The target is a cyclase from an Actinomycetes bacterium, or possibly one domain of it.

Target sequence: MITLFIRHGVNDFDSFKKGYDDLKPIRDKLGVLKDAMYTEVGNENNITVTHTFATQELVDNFLTSSELQAAVNDLGVIADSFTAVITEQV

Starting nanobody, numbered sequentially along the chain: EVQLLESGGGLVQPGGSLRLSCAASGRTLGVFYMGWFRQAPGKGREFVATINWFLGSTYYGDSVKGRFTISRDNSKNTAYLQMNSLRAEDTAVYYCAALRYASRDKYEPSNYDYWGQGTQVTVSS

Computed backbone of the complex, before any changes:
Amino acid sequence: MITLFIRHGVNDFDSFKKGYDDLKPIRDKLGVLKDAMYTEVGNENNITVTHTFATQELVDNFLTSSELQAAVNDLGVIADSFTAVITEQV
Amino acid sequence: EVQLLESGGGLVQPGGSLRLSCAASGRTLGVFYMGWFRQAPGKGREFVATINWFLGSTYYGDSVKGRFTISRDNSKNTAYLQMNSLRAEDTAVYYCAALRYASRDKYEPSNYDYWGQGTQVTVSS
Repeated sequence: MITLFIRHGVNDFDSFKKGYDDLKPIRDKLGVLKDAMYTEVGNENNITVTHTFATQELVDNFLTSSELQAAVNDLGVIADSFTAVITEQV
Repeated sequence: EVQLLESGGGLVQPGGSLRLSCAASGRTLGVFYMGWFRQAPGKGREFVATINWFLGSTYYGDSVKGRFTISRDNSKNTAYLQMNSLRAEDTAVYYCAALRYASRDKYEPSNYDYWGQGTQVTVSS
């Protein structure tokens, strides 16, 4: 099991959350088994999302998906704040 | 196991243009930035440009800002560096590099995990 952790700022939480939720069919198609969203305590515009996949190959397909990349451009992500890490449970 | 192959270098006159390509082969296993560094004789590697592979956001070194443009083509696993208004000081070996860990400083060459063999760019009058 591989979990992708993504952290970034957003321009507006409510808009981001709605757009993110609307993209669930794309995430499901790309093999996301579980997802969760968190805000920084005291700063709802600093978002952490987790996506769990069965394999590293699915993570790579997710990160290189042109369909997802196009949709994410509309979510109001603050690109300079973006960070991500691919993890496995120990 | 990611292999990066640069192409497009060569000899050009000042004011000219070149386009570099960096084709990635193998699985790009969590690559978050792809970009270019350059090294002139007797100098360290200087940051040129990098692109966030997922978001598409672009970042440039001060010496090339406004003259160079980095882009990507996900269907070909290829990044491109369009170099315009070339100057003698742009002469260097240009290295494509890939960074796995988005939390690391994308401007620092020691943080990049995969490197190409380099392509020579020579700007000579």

All binding outcomes here are predictions, drawn from modeled structures of the binder with its target.

The L29A mutation, in the binder's CDR1, was predicted to diminish binding. The backbone of L29 had formed a hydrogen bond with target D60, whereas alanine only grazed target Q56 and D60. Elsewhere, binder Y59 lost its hydrogen bond to target D80, which formed a salt bridge with binder K106 instead. Alanine has the same backbone groups as leucine, so the larger side chain may have helped hold the loop in position. The starting sequence remained the parent.

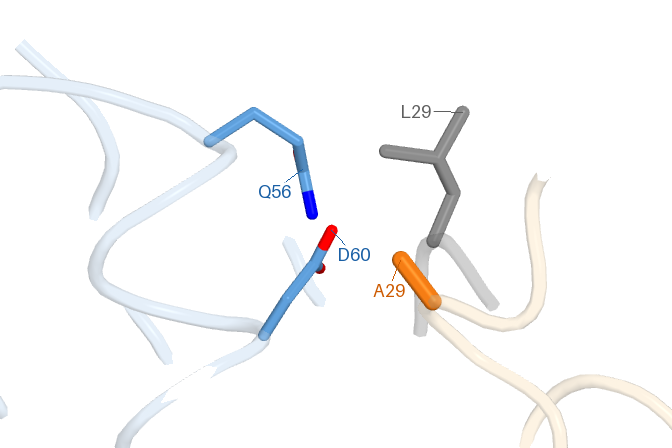
L29A is shown beside target Q56 and D60, with the old side chain in gray, the new one in orange and target residues in blue. Throughout, dashed lines are the polar contacts of just the one model drawn; the text counts only contacts that most of the models share.

S103L, in CDR3, left predicted binding about the same. A backbone hydrogen bond to target T83 gave way to packing between leucine and that same threonine. One modest contact seems to have replaced another, and the parent kept its serine.

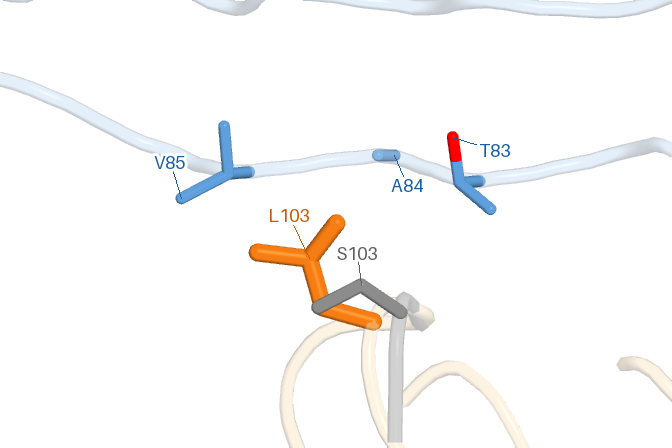
S103L is shown with target T83, A84 and V85.

With S57F in CDR2, the design was a poorer predicted binder. Serine had made only a glancing contact with target A79, and the phenylalanine design could not be placed on the target with confidence. A bulky ring may not fit here, but there were no reliable contacts to test that idea.

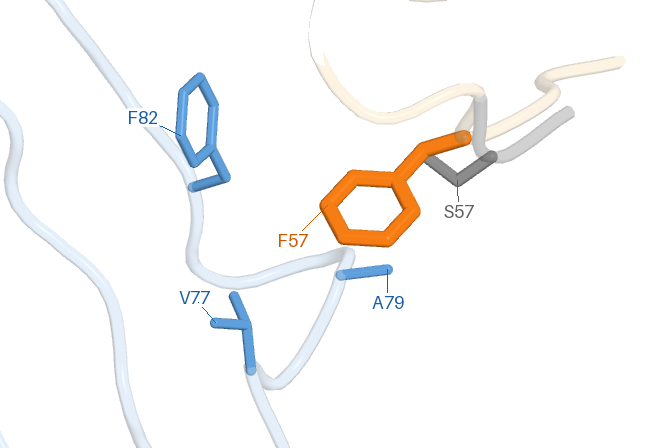
Target V77, A79 and F82 appear alongside S57F.

N52L, also in CDR2, was predicted to boost binding. Asparagine had hardly reached target F82, while leucine settled against it. The two side chains are similar in size, but leucine offers an aromatic ring a nonpolar surface in place of a polar amide. That better match probably outweighed the loss of contact between binder L55 and target V77. This design became the parent.

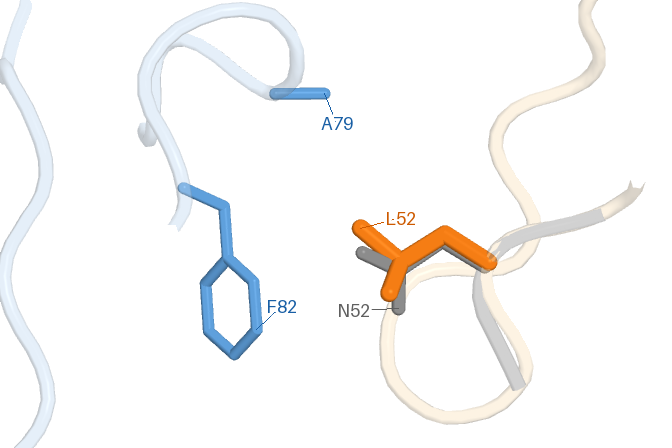
N52L is shown with target A79 and F82.

The CDR2 mutation W53L ranked lower than the new parent. Tryptophan had only brushed target T64 and Q69, and the leucine design made a backbone hydrogen bond from this position to Q69. Binder L29 also gained packing against target Q56, V59 and I86. However, binder G30 and N74 lost their hydrogen bonds to target D60 and S66, respectively, and binder F54 lost contact with target V72. The tryptophan may have supported the surrounding loops despite touching little of the target itself.

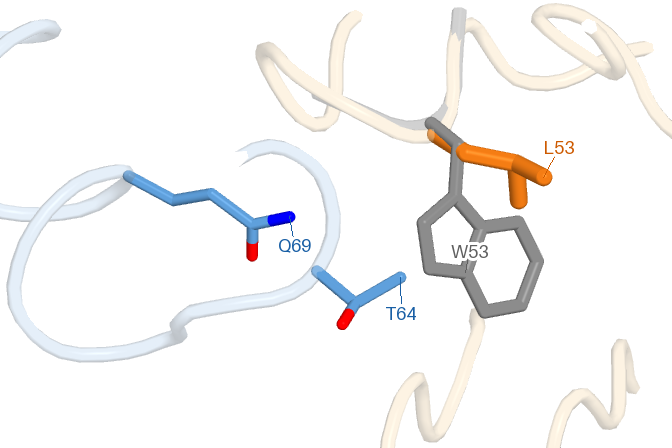
W53L is shown near target T64 and Q69.

Predicted binding was weaker with L55M in CDR2. Leucine had rested against target A79 and F82, and the longer methionine kept those contacts while reaching target V72 and V77. Meanwhile, the hydrogen bonds from binder G30 to target D60 and from binder N74 to target Q69 disappeared. The extra reach may have shifted the binder, and a flexible methionine generally costs more to hold still than a leucine.

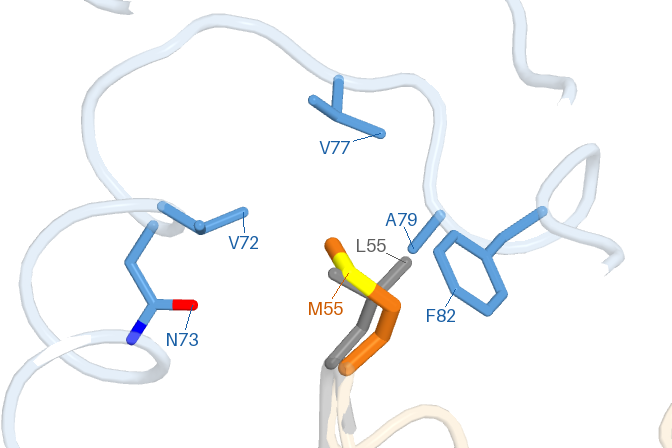
Target V72, N73, V77, A79 and F82 are drawn with L55M.

L52F was predicted to be very harmful. Phenylalanine lay against target F82, as leucine had, and binder L55 gained contact with target V72. But binder A102 lost its packing against target T83 and A84, and binder G30 lost its backbone hydrogen bond to target D60. The larger ring probably crowded the site and disturbed how the other loops sat. The parent still carried only N52L.

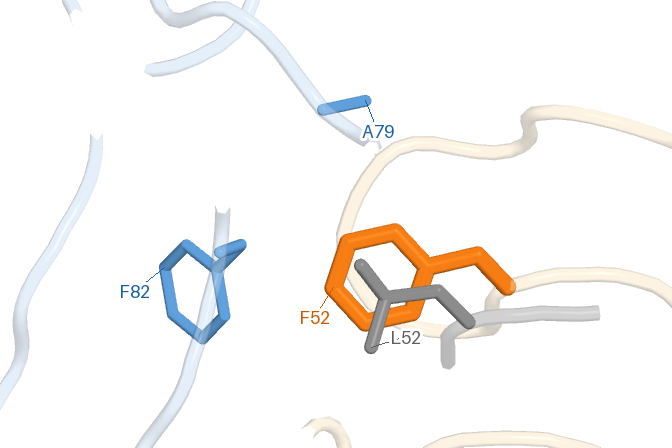
L52F is shown with target A79 and F82.

In CDR3, Y101Q produced a better predicted binder. Tyrosine had made no consistent contact with the target. Glutamine lay against target V85 and formed a hydrogen bond to the backbone of target I86, and binder A102 and S103 both gained backbone-to-backbone hydrogen bonds with target A84. These target residues belong to a strand, and an exposed strand edge offers backbone groups for pairing. The slimmer polar side chain apparently let CDR3 line up along it. Y101Q joined N52L in the parent.

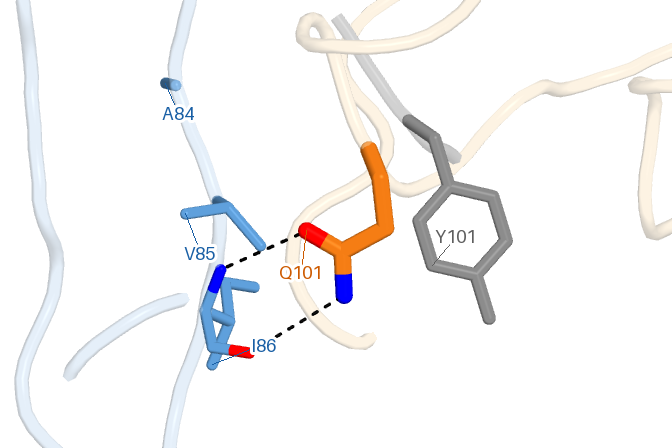
Y101Q appears beside target A84, V85 and I86.

The neighboring mutation A102S was predicted to diminish binding. Alanine had nestled against target F82, T83 and A84 while pairing its backbone with A84. Serine still made a hydrogen bond to the A84 backbone, but its packing was limited to T83. Binder Q101 also lost contact with target V85, and binder S103 lost its backbone bond to A84. Even a small hydroxyl group seemed to upset this close, partly nonpolar fit.

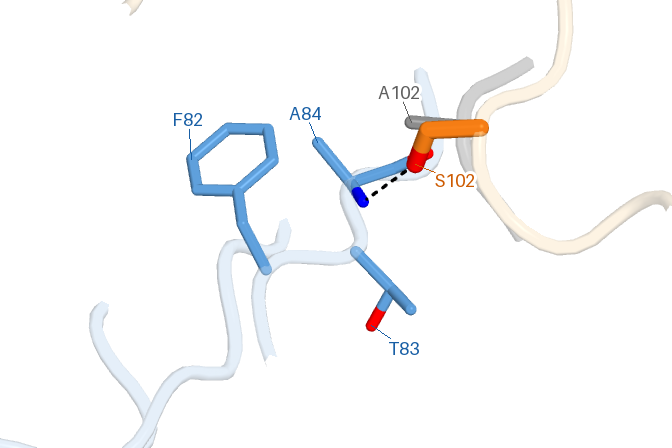
A102S is shown with target F82, T83 and A84.

L52F, now made in the parent containing Q101, again ranked far lower. Phenylalanine kept the contact that leucine had made with target F82, but binder A102 lost its own contact with that residue. In both backgrounds, enlarging position 52 cost A102 some of its packing, which suggests that the two binder residues share limited space around target F82.

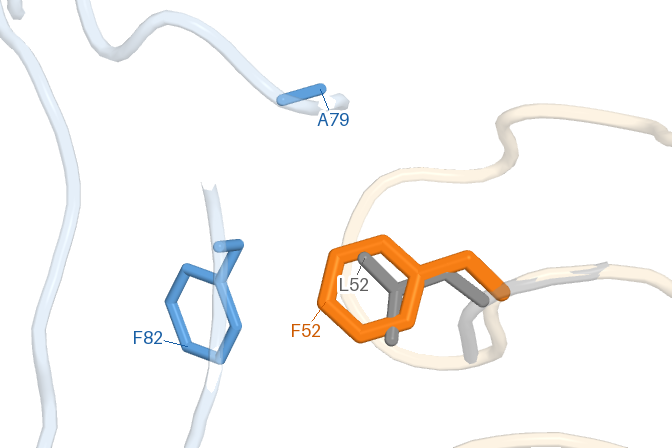
L52F in the parent containing Q101 is drawn with target A79 and F82.

S103K was predicted to be harmless but offered no clear benefit. The backbone pairing between serine and target A84 was lost, and lysine found no lasting partner, while binder L29 gained contacts with target V59 and I86. Together with S103L, this suggested that position 103 tolerates quite different side chains. The parent was unchanged.

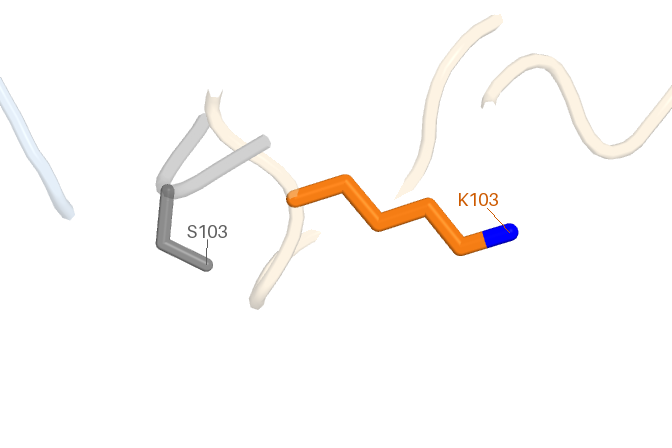
S103K is shown with the old binder laid onto the new pose, and no target residue is close enough to be drawn.

Predicted binding became much weaker with L55Q. Leucine had covered target A79 and F82, whereas the glutamine design yielded no reliable bound arrangement. A polar amide is a plausible mismatch for that nonpolar surface, though the uncertain model could not show what went wrong. Since methionine had also ranked lower, the position appeared to favor leucine's compact, branched shape as well as its hydrophobicity.

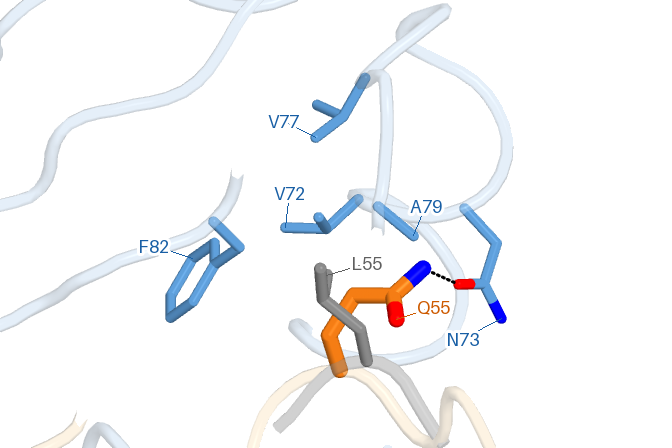
L55Q is shown with target V72, N73, V77, A79 and F82.

A102L made the design a poorer predicted binder. Leucine touched target F82, T83 and A84, just as alanine had, but the backbone pairing with A84 was gone at both binder positions 102 and 103. Binder Q101 also lost its contact with target V85 and its hydrogen bond to target I86. The added bulk probably held CDR3 away from the strand. With serine also ranking lower, this position seemed to need a side chain that is both small and nonpolar.

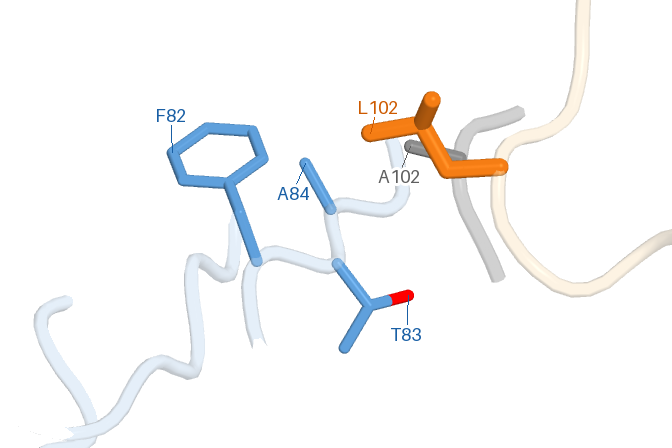
Target F82, T83 and A84 are drawn with A102L.

F54H, in CDR2, was predicted to diminish binding sharply. Phenylalanine had sat among target F62, L63, L68, Q69, V72 and F82, a largely hydrophobic pocket. Histidine kept the packing against L63, L68 and F82 and made hydrogen bonds to the L63 backbone and, through its own backbone, to Q69. It no longer packed against F62, Q69 or V72. Binder W53 gained contact with target T64, but binder Q101 lost its hold on target V85 and I86. The new hydrogen bonds apparently could not repay the cost of burying a smaller, more polar ring.

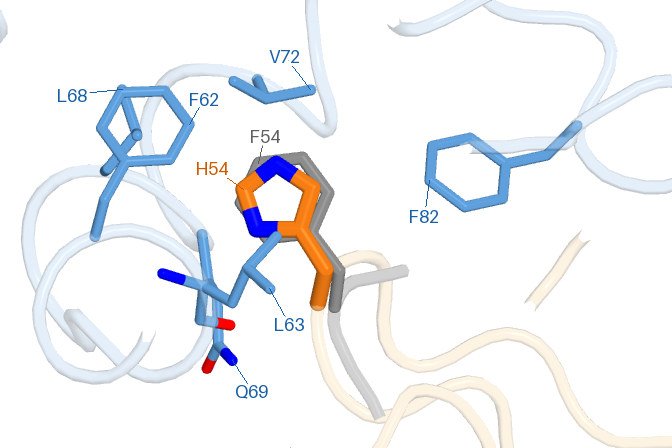
F54H is shown among target F62, L63, L68, Q69, V72 and F82.

The CDR1 mutation T28H ranked higher than the parent. Threonine had formed a hydrogen bond with target D60, and histidine instead leaned against target Q56 on the same helical stretch. Binder A102 also gained a backbone hydrogen bond to target T83. The ring's broader surface, perhaps together with better seating of CDR3, seemed to be worth more than the lost bond. T28H was carried forward with N52L and Y101Q.

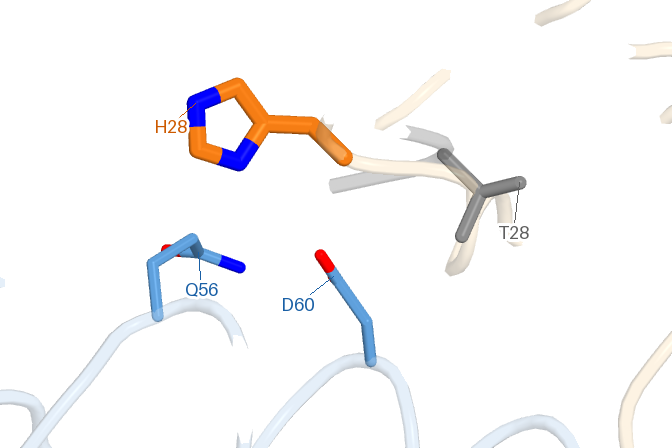
T28H appears with target Q56 and D60.

Next to it, L29I was predicted to be harmful. Leucine had only skimmed target D60 and T64, and isoleucine skimmed D60 alone, so the contacts explained little. Isoleucine branches closer to the backbone, and because alanine had also ranked lower, leucine's particular shape may matter to the conformation of CDR1.

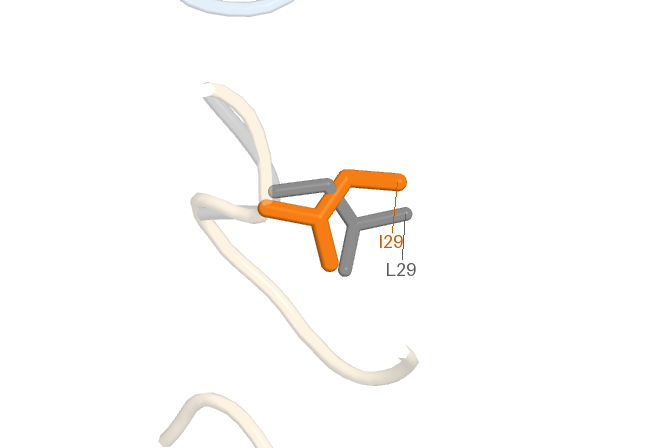
L29I is shown with no target residue near enough to be drawn.

H28Y made little difference to predicted binding. Tyrosine rested against target Q56 as histidine had, suggesting that either flat ring could supply this contact. The parent retained H28.

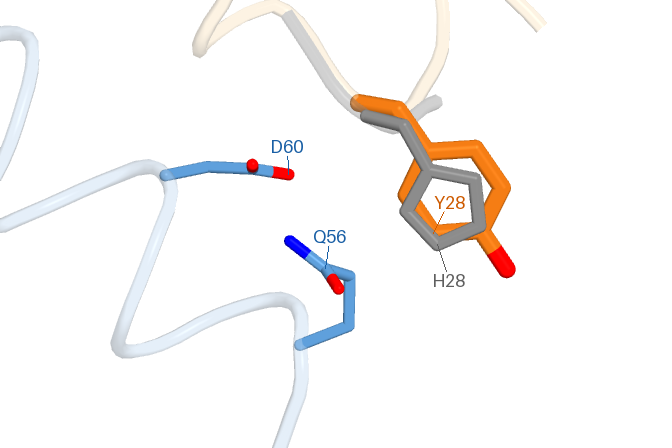
H28Y is shown beside target Q56 and D60.

With R104L in CDR3, predicted binding was weaker. Neither arginine nor leucine contacted the target consistently, and the changes lay elsewhere. Binder R100 lost its salt bridge to target D60 and its packing against target I86, and binder F32 lost contact with target L4, although binder L29 gained a backbone hydrogen bond to D60. R104 may have helped indirectly, by shaping CDR3 or by contributing positive charge toward an acidic target.

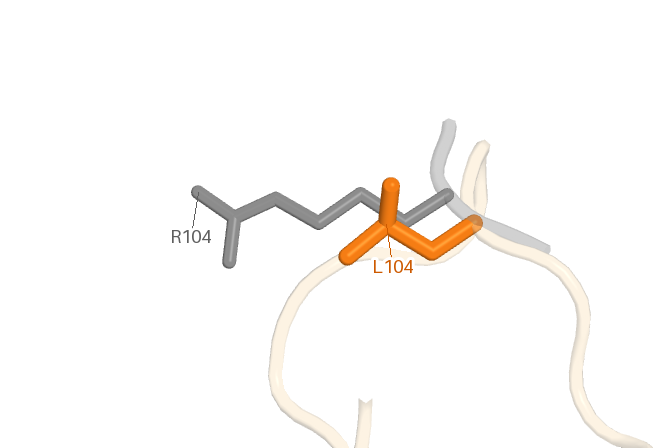
R104L is shown without target residues, as none lies close enough to be drawn.

G30V, in CDR1, ranked lower than the parent. Glycine had lightly brushed target D60, L63, T64 and I86, and valine pressed against D60, L63 and T64. That local gain came with losses in every CDR: binder F32 parted from target L4, binder F54 from target F62, and binder R100 from target I86. Valine may have acted as a wedge, or restricted a backbone shape that glycine allows.

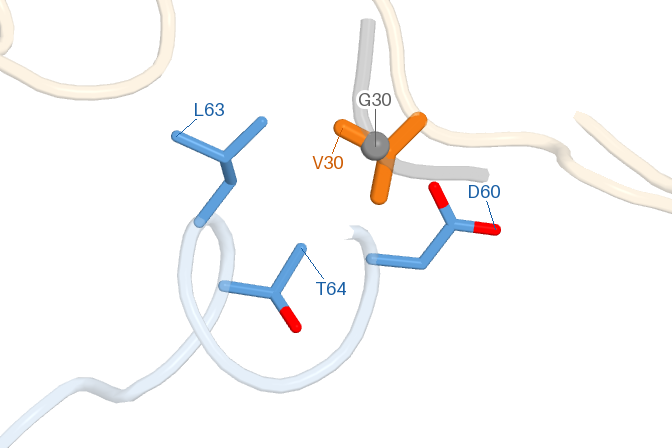
G30V is shown with target D60, L63 and T64.

The best design overall combined T28H, N52L and Y101Q. It ranked far higher than the starting nanobody, and its interface was predicted with confidence.

Final sequence: EVQLLESGGGLVQPGGSLRLSCAASGRHLGVFYMGWFRQAPGKGREFVATILWFLGSTYYGDSVKGRFTISRDNSKNTAYLQMNSLRAEDTAVYYCAALRQASRDKYEPSNYDYWGQGTQVTVSS

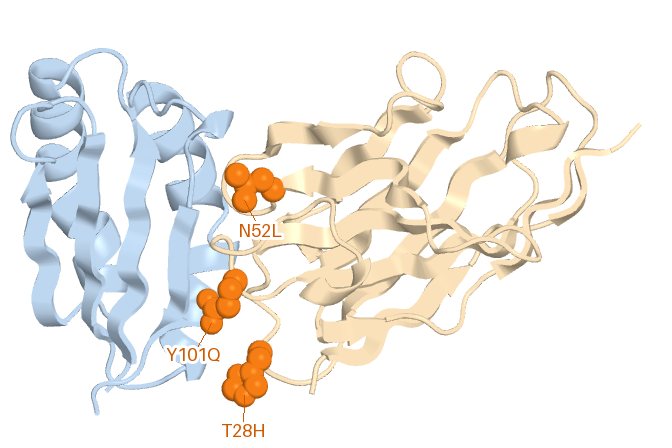
The whole final complex is shown with the target in pale blue, the binder in pale orange and the side chains that differ from the start as orange spheres.

For this target, the predictions favor a closely fitted hydrophobic center around target F82 and L63. Binder F54 fills the pocket between F82 and the target's helical residues, and F32 covers target L4, L63, F82, A84 and I86. Leucines at binder positions 52 and 55 complete the packing around F82. The predictions argue against polar side chains at 52, 54 and 55, against phenylalanine at 52 and against methionine at 55.

Along the target strand from T83 to I86, they favor a close approach by the CDR3 backbone, with glutamine at binder position 101 to bond to the I86 backbone and alanine at 102, where both added bulk and added polarity ranked lower. Position 103 is more forgiving. In CDR1, they favor a ring such as histidine or tyrosine at 28, facing target Q56. The best model also has polar contacts from binder R100 to target D60, from Y59 to target D80, and from framework residues R72 and N74 to target Q69, though these binder positions were never mutated.

Finally, the predictions favor keeping binder L29, G30, W53, S57 and R104, even though they make little direct contact. Added local contact was a poor guide to the outcome when it came at the expense of the fit elsewhere in the interface.